# Editing a helical minibinder against a peroxiredoxin family protein

Target, a peroxiredoxin family protein from Alteromonadaceae: MFNFKHAIVTTLMIFITACSSSGINKEQLLSASYSDVEAVNLKVGQQAPNFSLNNSANEKVSLTQILDKKHAMLVFYRGEWCPYCISNLESFESVLPELAKHNVQLVGISPDAVSTNKNTQRSFGQDYLFLSDSDLTVSQLFGIKRDEKIPHPAVFLIKQDGSIAWYHASKNIKVRPSGEQMLEVIKAKL

Starting binder, 64 residues: QSEEEYQKLRRMIRMFRMILNYMRYQRRRRRSGGRRSEEDEKDEKDLAEEMLEDMKELMEMLLN

Backbone model:
Amino acid sequence: MFNFKHAIVTTLMIFITACSSSGINKEQLLSASYSDVEAVNLKVGQQAPNFSLNNSANEKVSLTQILDKKHAMLVFYRGEWCPYCISNLESFESVLPELAKHNVQLVGISPDAVSTNKNTQRSFGQDYLFLSDSDLTVSQLFGIKRDEKIPHPAVFLIKQDGSIAWYHASKNIKVRPSGEQMLEVIKAKL
Amino acid sequence: QSEEEYQKLRRMIRMFRMILNYMRYQRRRRRSGGRRSEEDEKDEKDLAEEMLEDMKELMEMLLN
Repeated sequence: MFNFKHAIVTTLMIFITACSSSGINKEQLLSASYSDVEAVNLKVGQQAPNFSLNNSANEKVSLTQILDKKHAMLVFYRGEWCPYCISNLESFESVLPELAKHNVQLVGISPDAVSTNKNTQRSFGQDYLFLSDSDLTVSQLFGIKRDEKIPHPAVFLIKQDGSIAWYHASKNIKVRPSGEQMLEVIKAKL
Repeated sequence: QSEEEYQKLRRMIRMFRMILNYMRYQRRRRRSGGRRSEEDEKDEKDLAEEMLEDMKELMEMLLN
């Protein structure tokens, strides 16, 4: 006869194994900024490059304008066609109240046209800001331009004073800090 | 409408748009041709696998 206590222990062990296979430990996440993208030459504490890009309403928005009101979390992604990108953007939905509490603006930056971003903006709602980097000029400025069409996945956390607090850039399209992971970074670095 | 139904609808529309844009991306990529690196091939395989999972999820949402 199958023992009820053995069923509980087996279920718990499966859960623990799944959690361990998914994680970057807290010390690794918080210890230092990370990049395997050689062109990234920005450093923590450095002033972030300024830029101005069109939002989903075809209005110019500068980094300076964002920082006047909030810290900025810049999320560079390949486009609305990319399932890993969309999944990562979705992971921030559960932490939006905490981002607001910490005075952080989530900014999605991609080569998508303004017309594409109009739909992305509608889909994700008003707490996201989507900016069009259609010629990859801003991606190049941050050192994360992969080619003429797409950036590498990257996140830059920028304080209101313009200084870079933390970043993560990766050549691997699947490696993106989740919303929960970025909340831990925000708590530690802001 | 309930907040849960609204959020489900938003996510379904988002997934549908993503799938359509992925199909457009694949058409453009095939027309451009050219040499592909081993890294590009791996990326495209990973994208296709994730897209299949997303299509399954959308179908399940439509059936419920």

The target site has a nonpolar patch of Trp81, Pro83, Tyr84 and Ile86. Around it lie acidic Glu80, Glu90 and Glu93, basic Arg78, Arg146 and Lys174, and a helix end at Ser123 and Phe124. The binder meets this surface with two helices.

All structures and effects come from comparing computed models of the complex, and none is measured. Each round edits the working design, the best binder so far.

## Round 1: p.Arg36Val/p.Glu41Asp

Binder Arg36, in a loop, and Glu41, in helix 2, have no consistent contact with the target. The predicted interaction suffers greatly with these edits, and they are dropped. The variant cannot be placed reliably on the target. Contacts do not explain this, although valine and aspartate might disturb the binder's own loop or helix.

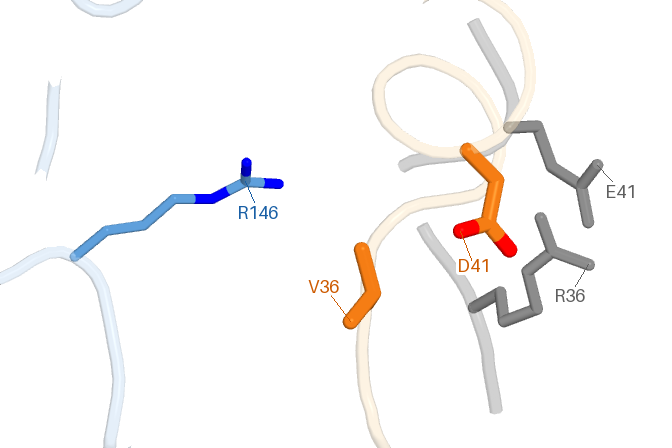
Edits p.Arg36Val/p.Glu41Asp overlaid on the earlier pose near target Arg146, with old side chains gray, new ones orange and target residues blue. Each close-up shows one of several predicted models, with close polar atoms joined by dashes; the discussion ignores those that don't recur across predictions.

## Round 2: p.Asp54Met

Binder Asp54, in helix 2, grazes target Pro83. The variant is predicted to bind less strongly than the working design and is set aside. Met54 rests against Pro83, a seemingly suitable nonpolar pairing, so the contacts leave the decline unexplained.

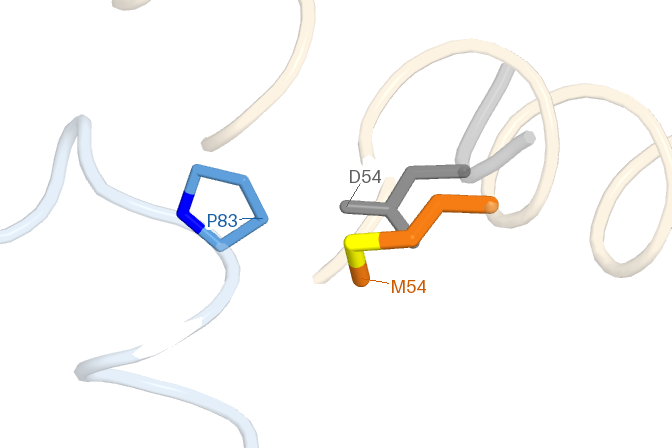
Edit p.Asp54Met beside target Pro83.

## Round 3: p.Tyr22Phe

Binder Tyr22, in helix 1, lies at the edge of target Trp81. The variant is the weaker binder in the prediction, so tyrosine stays. Phe22 makes the same marginal contact, which gives no clue to why removing the hydroxyl matters.

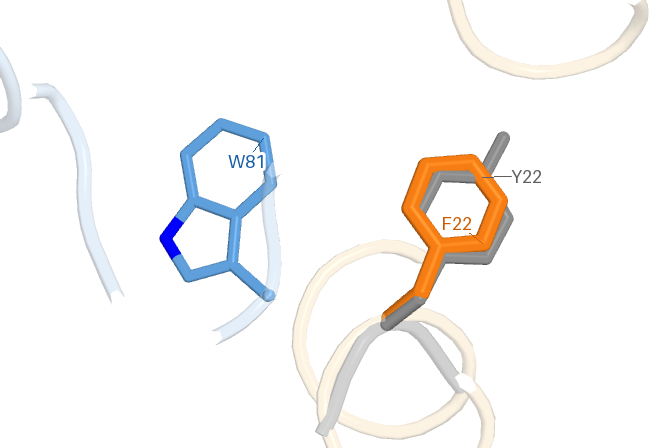
Edit p.Tyr22Phe near target Trp81, with the old binder overlaid on the new pose.

## Round 4: p.Met18Val

Binder Met18, in helix 1, lies against target Trp81, Pro83 and Ile86. The valine form is expected to grip the target about as tightly, and the working design is unchanged. Val18 gives up Trp81 but keeps Pro83 and Ile86, suggesting that a short nonpolar side chain suffices here.

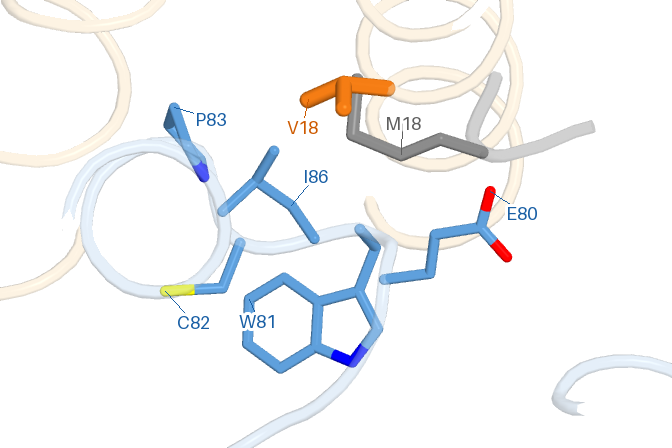
Edit p.Met18Val among target Trp81, Pro83 and Ile86.

## Round 5: p.Leu47Asn/p.Met51Glu

In binder helix 2, Leu47 nestles among target Trp81, Pro83, Tyr84 and Ile173, while Met51 covers Pro83. The modelled interaction suffers, and the pair is discarded.

Neither new residue keeps a lasting contact, and the binder shifts. Its Arg11 now leans on target Glu90, and its Tyr22 on Trp81 and Pro83. However, binder Asp40 and Asp43 lose their salt bridges to Arg146, and Asp43 leaves Ile173. Polar side chains probably suit this nonpolar patch poorly, though the two effects cannot be separated.

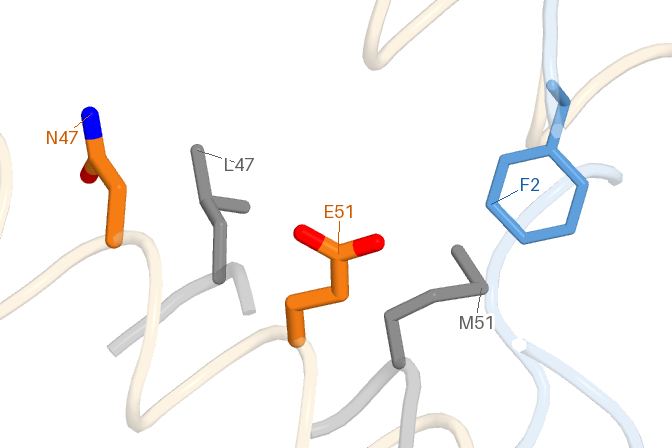
Edits p.Leu47Asn/p.Met51Glu with target Phe2, the old binder overlaid on the new pose.

## Round 6: p.Arg10Asn/p.Asp46Glu

Binder Arg10, in helix 1, hydrogen bonds to the backbone of target Ser123 and Phe124. Asp46, in helix 2, lies against target Tyr84 and Lys174 and hydrogen bonds to Tyr84 through its own backbone. The variant is predicted to bind far less strongly and is not kept. No dependable complex emerges. Asparagine may fall short of the target backbone, or the longer glutamate may fit poorly.

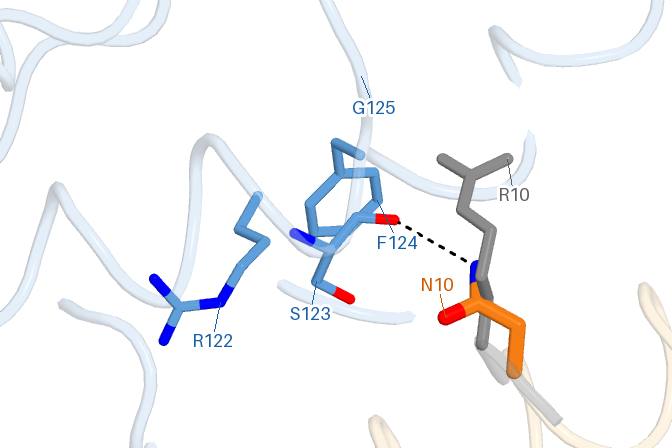
Edit p.Arg10Asn near target Arg122, Ser123, Phe124 and Gly125.

## Round 7: p.Asp40Asn/p.Met51Leu

In binder helix 2, Asp40 forms a salt bridge with target Arg146, and Met51 rests on Pro83. This variant is computed to be the weaker binder, so both original residues remain. Neutral Asn40 offers Arg146 only a hydrogen bond, and the shorter, branched Leu51 just brushes Pro83. Either the lost charge pair or the looser packing could be responsible.

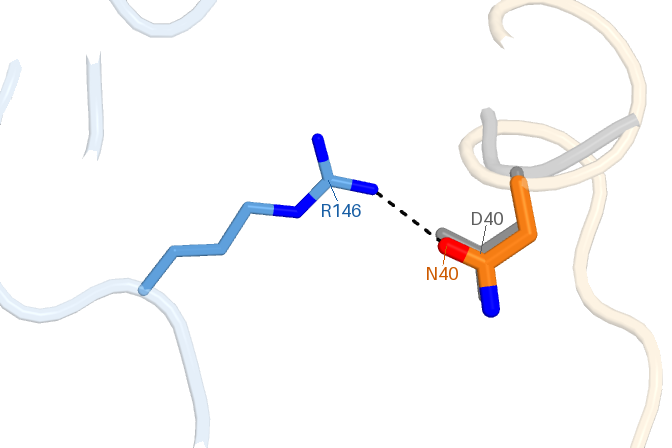
Edit p.Asp40Asn beside target Arg146.

## Round 8: p.Arg11His/p.Asp43Gly

Binder Arg11, in helix 1, pairs with target Glu90. Asp43, in helix 2, pairs with Arg146 and touches Ile173. The edited form has a much looser predicted grip and is dropped. Its position on the target is uncertain. Each edit removes a salt-bridging charge, and glycine also tends to destabilize helices, so both are plausible causes.

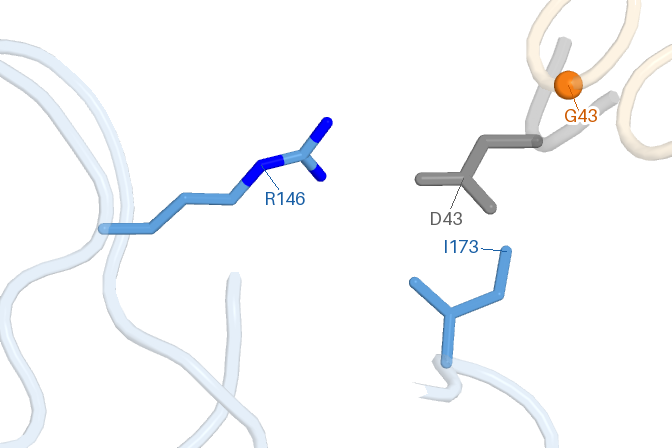
Edit p.Asp43Gly overlaid on the earlier pose near target Arg146 and Ile173.

## Round 9: p.Arg10Tyr

Binder Arg10, which donates hydrogen bonds to the target backbone at Ser123 and Phe124, now changes alone. The predicted interaction suffers severely, and arginine stays. The variant finds no reliable placement. Exposed carbonyls at a helix end probably favor a long, flexible, positive donor, a combination that neither tyrosine nor the earlier asparagine provides.

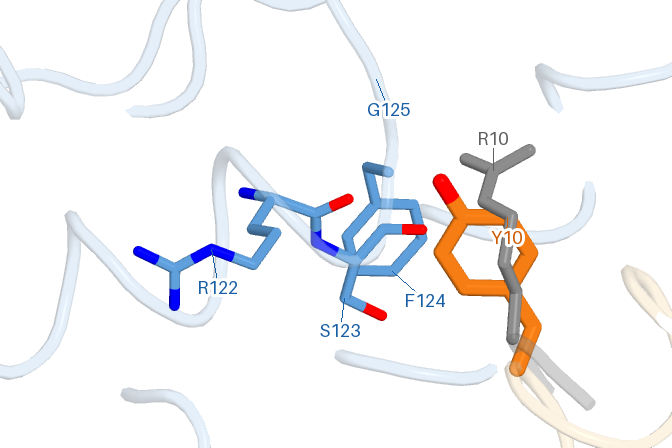
Edit p.Arg10Tyr overlaid on the earlier pose near target Ser123 and Phe124.

## Round 10: p.Arg14Met

Binder Arg14, in helix 1, lies along target Ile86, Glu90 and Phe124. It forms salt bridges with Glu90 and Glu93 and hydrogen bonds to the side chain and backbone of Ser123. The variant is expected to bind far less strongly and is discarded. Its binding mode is unresolved. Methionine could imitate arginine's nonpolar stem, so the missing polar head is the likely cause.

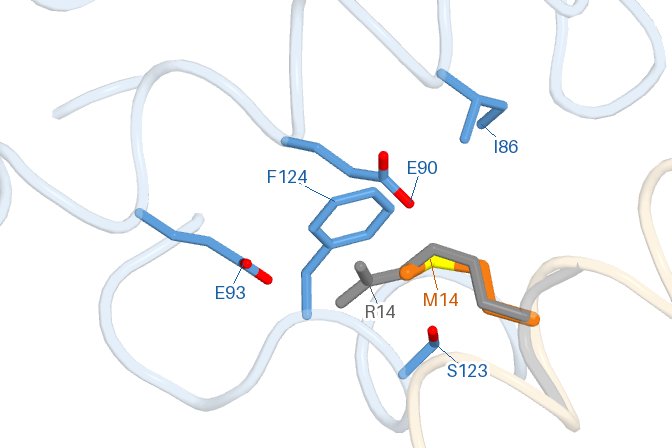
Edit p.Arg14Met overlaid on the earlier pose among target Ile86, Glu90, Glu93, Ser123 and Phe124.

## Round 11: p.Leu47Asn/p.Glu50Asp

Binder Leu47 contacts target Trp81, Pro83, Tyr84 and Ile173. A helical turn away, Glu50 lies across Pro83 and Tyr84. The variant is by far the weaker binder in the prediction and is not adopted. No trustworthy arrangement results. Both edits reduce the nonpolar surface offered to the patch, but this round cannot apportion the loss.

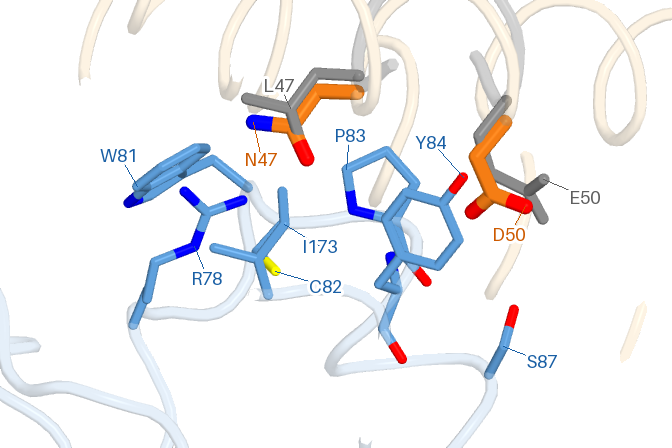
Edits p.Leu47Asn/p.Glu50Asp near target Trp81, Pro83, Tyr84 and Ile173.

## Round 12: p.Arg14Lys

This edit keeps the positive charge of binder Arg14, the partner of target Glu90, Glu93 and Ser123. The lysine form is predicted to grip far less tightly, so Arg14 remains. Again, the complex is poorly defined. Taken with the methionine result, this suggests that the position needs arginine's broad guanidinium group, which can engage several partners at once.

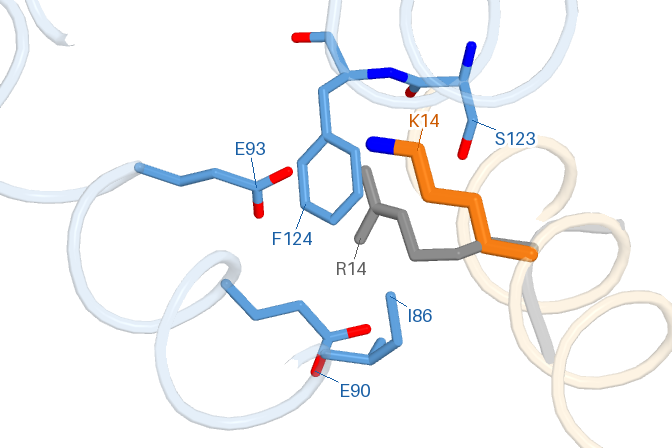
Edit p.Arg14Lys overlaid on the earlier pose near target Glu90, Glu93 and Ser123.

## Round 13: p.Glu50Asp

Binder Glu50, which rests on target Pro83 and Tyr84, is now shortened on its own. The computed interaction suffers greatly, and the edit is dropped. The variant has no convincing placement. Since charge is preserved, glutamate's extra reach or greater helix preference probably matters. This edit alone could account for round 11.

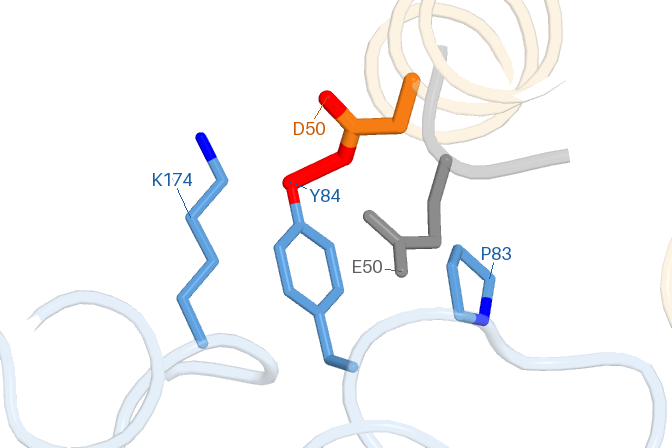
Edit p.Glu50Asp near target Pro83, Tyr84 and Lys174.

## Round 14: p.Met18Val/p.Asp54Met

These edits combine rounds 2 and 4. Binder Met18 contacts target Trp81, Pro83 and Ile86, while Asp54 skims Pro83. The variant is predicted to bind more strongly and becomes the working design.

Val18 retains Pro83 and Ile86, and Met54 settles against Pro83. Binder Asn21 loses its hydrogen bond to target Glu80. Neither edit helps alone, so the gain belongs to the pair. A smaller residue at 18 may let Met54 sit more favorably, but the contacts match those of the single edits and do not establish this.

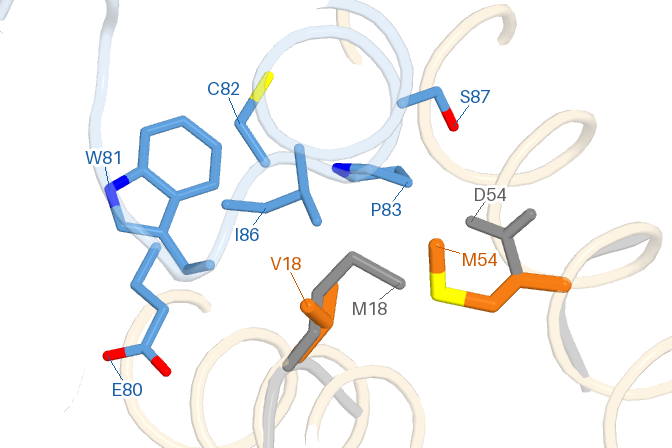
Edits p.Met18Val/p.Asp54Met near target Trp81, Pro83 and Ile86, with the old binder overlaid on the new pose.

## Round 15: p.Glu39Phe/p.Lys42His

In binder helix 2, Glu39 lightly touches target Arg146 and Lys171, and Lys42 grazes Asn172. The variant is modelled as the weaker binder, and neither edit is carried forward.

Phe39 lies against Arg146 and Lys171, while His42 makes no lasting contact. Binder Glu50 gains a hydrogen bond to target Ser87, but Leu47 loses Trp81. Removing an acid beside basic residues, or loosening the central packing, may outweigh the new contacts.

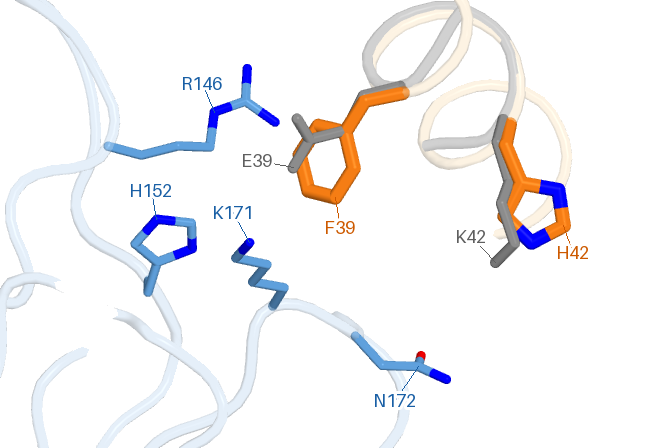
Edits p.Glu39Phe/p.Lys42His near target Arg146, Lys171 and Asn172.

## Round 16: p.Tyr25Arg

Binder Tyr25, in helix 1, leans on target Trp81. The arginine form is predicted to grip the target more tightly and becomes the working design. Arg25 keeps the contact with Trp81, and binder Asn21 regains its hydrogen bond to Glu80. That bond may contribute, as may a cation–π attraction between arginine and the tryptophan ring.

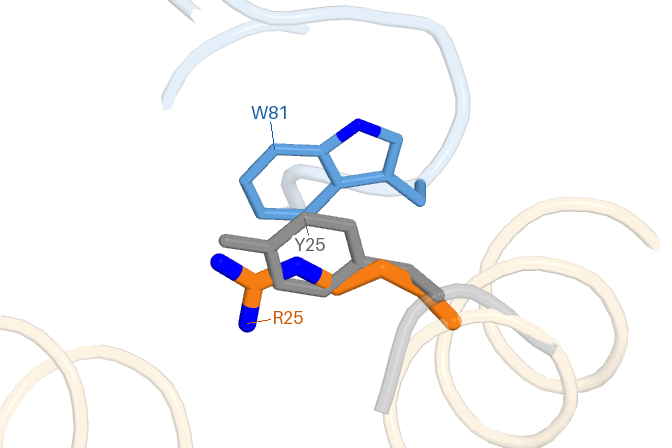
Edit p.Tyr25Arg beside target Trp81.

## The final design

The best design carries p.Met18Val/p.Tyr25Arg/p.Asp54Met. Its interface is modelled with confidence, and its predicted binding is far stronger than that of the starting binder.

Final sequence: QSEEEYQKLRRMIRMFRVILNYMRRQRRRRRSGGRRSEEDEKDEKDLAEEMLEMMKELMEMLLN

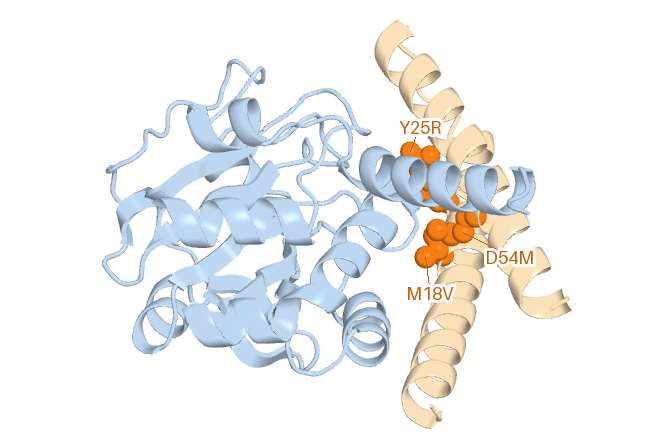
The whole final complex, with the target pale blue, the binder pale orange and side chains that differ from the start as orange spheres.

## What the target wants from a binder

On binder helix 1, the predictions favor Arg14 against target Glu90, Glu93 and Ser123, and Arg10 against the Ser123 backbone. They prefer arginine to tyrosine at position 25, beside Trp81. Binder Arg11 also pairs with Glu90, and Arg17 and Asn21 engage Glu80, though none of these is tested alone.

At the central patch, the favored arrangement surrounds target Pro83 with binder Val18, Leu47, Met51, Met54 and the stem of Glu50, with Val18 and Met54 introduced together. The target's basic edge meets acids on helix 2: Asp40 pairs with Arg146, Asp43 with Arg78 and Arg146, and Asp46 with Lys174. Support for these acids, Leu47 and Met51 comes from contacts and paired edits only.

The predictions argue against replacing Arg10 or Arg14, placing polar residues at 47 and 51 together, or neutralizing the acids that face Arg146. They also disfavor edits that look conservative, namely lysine at 14, phenylalanine at 22 and aspartate at 50.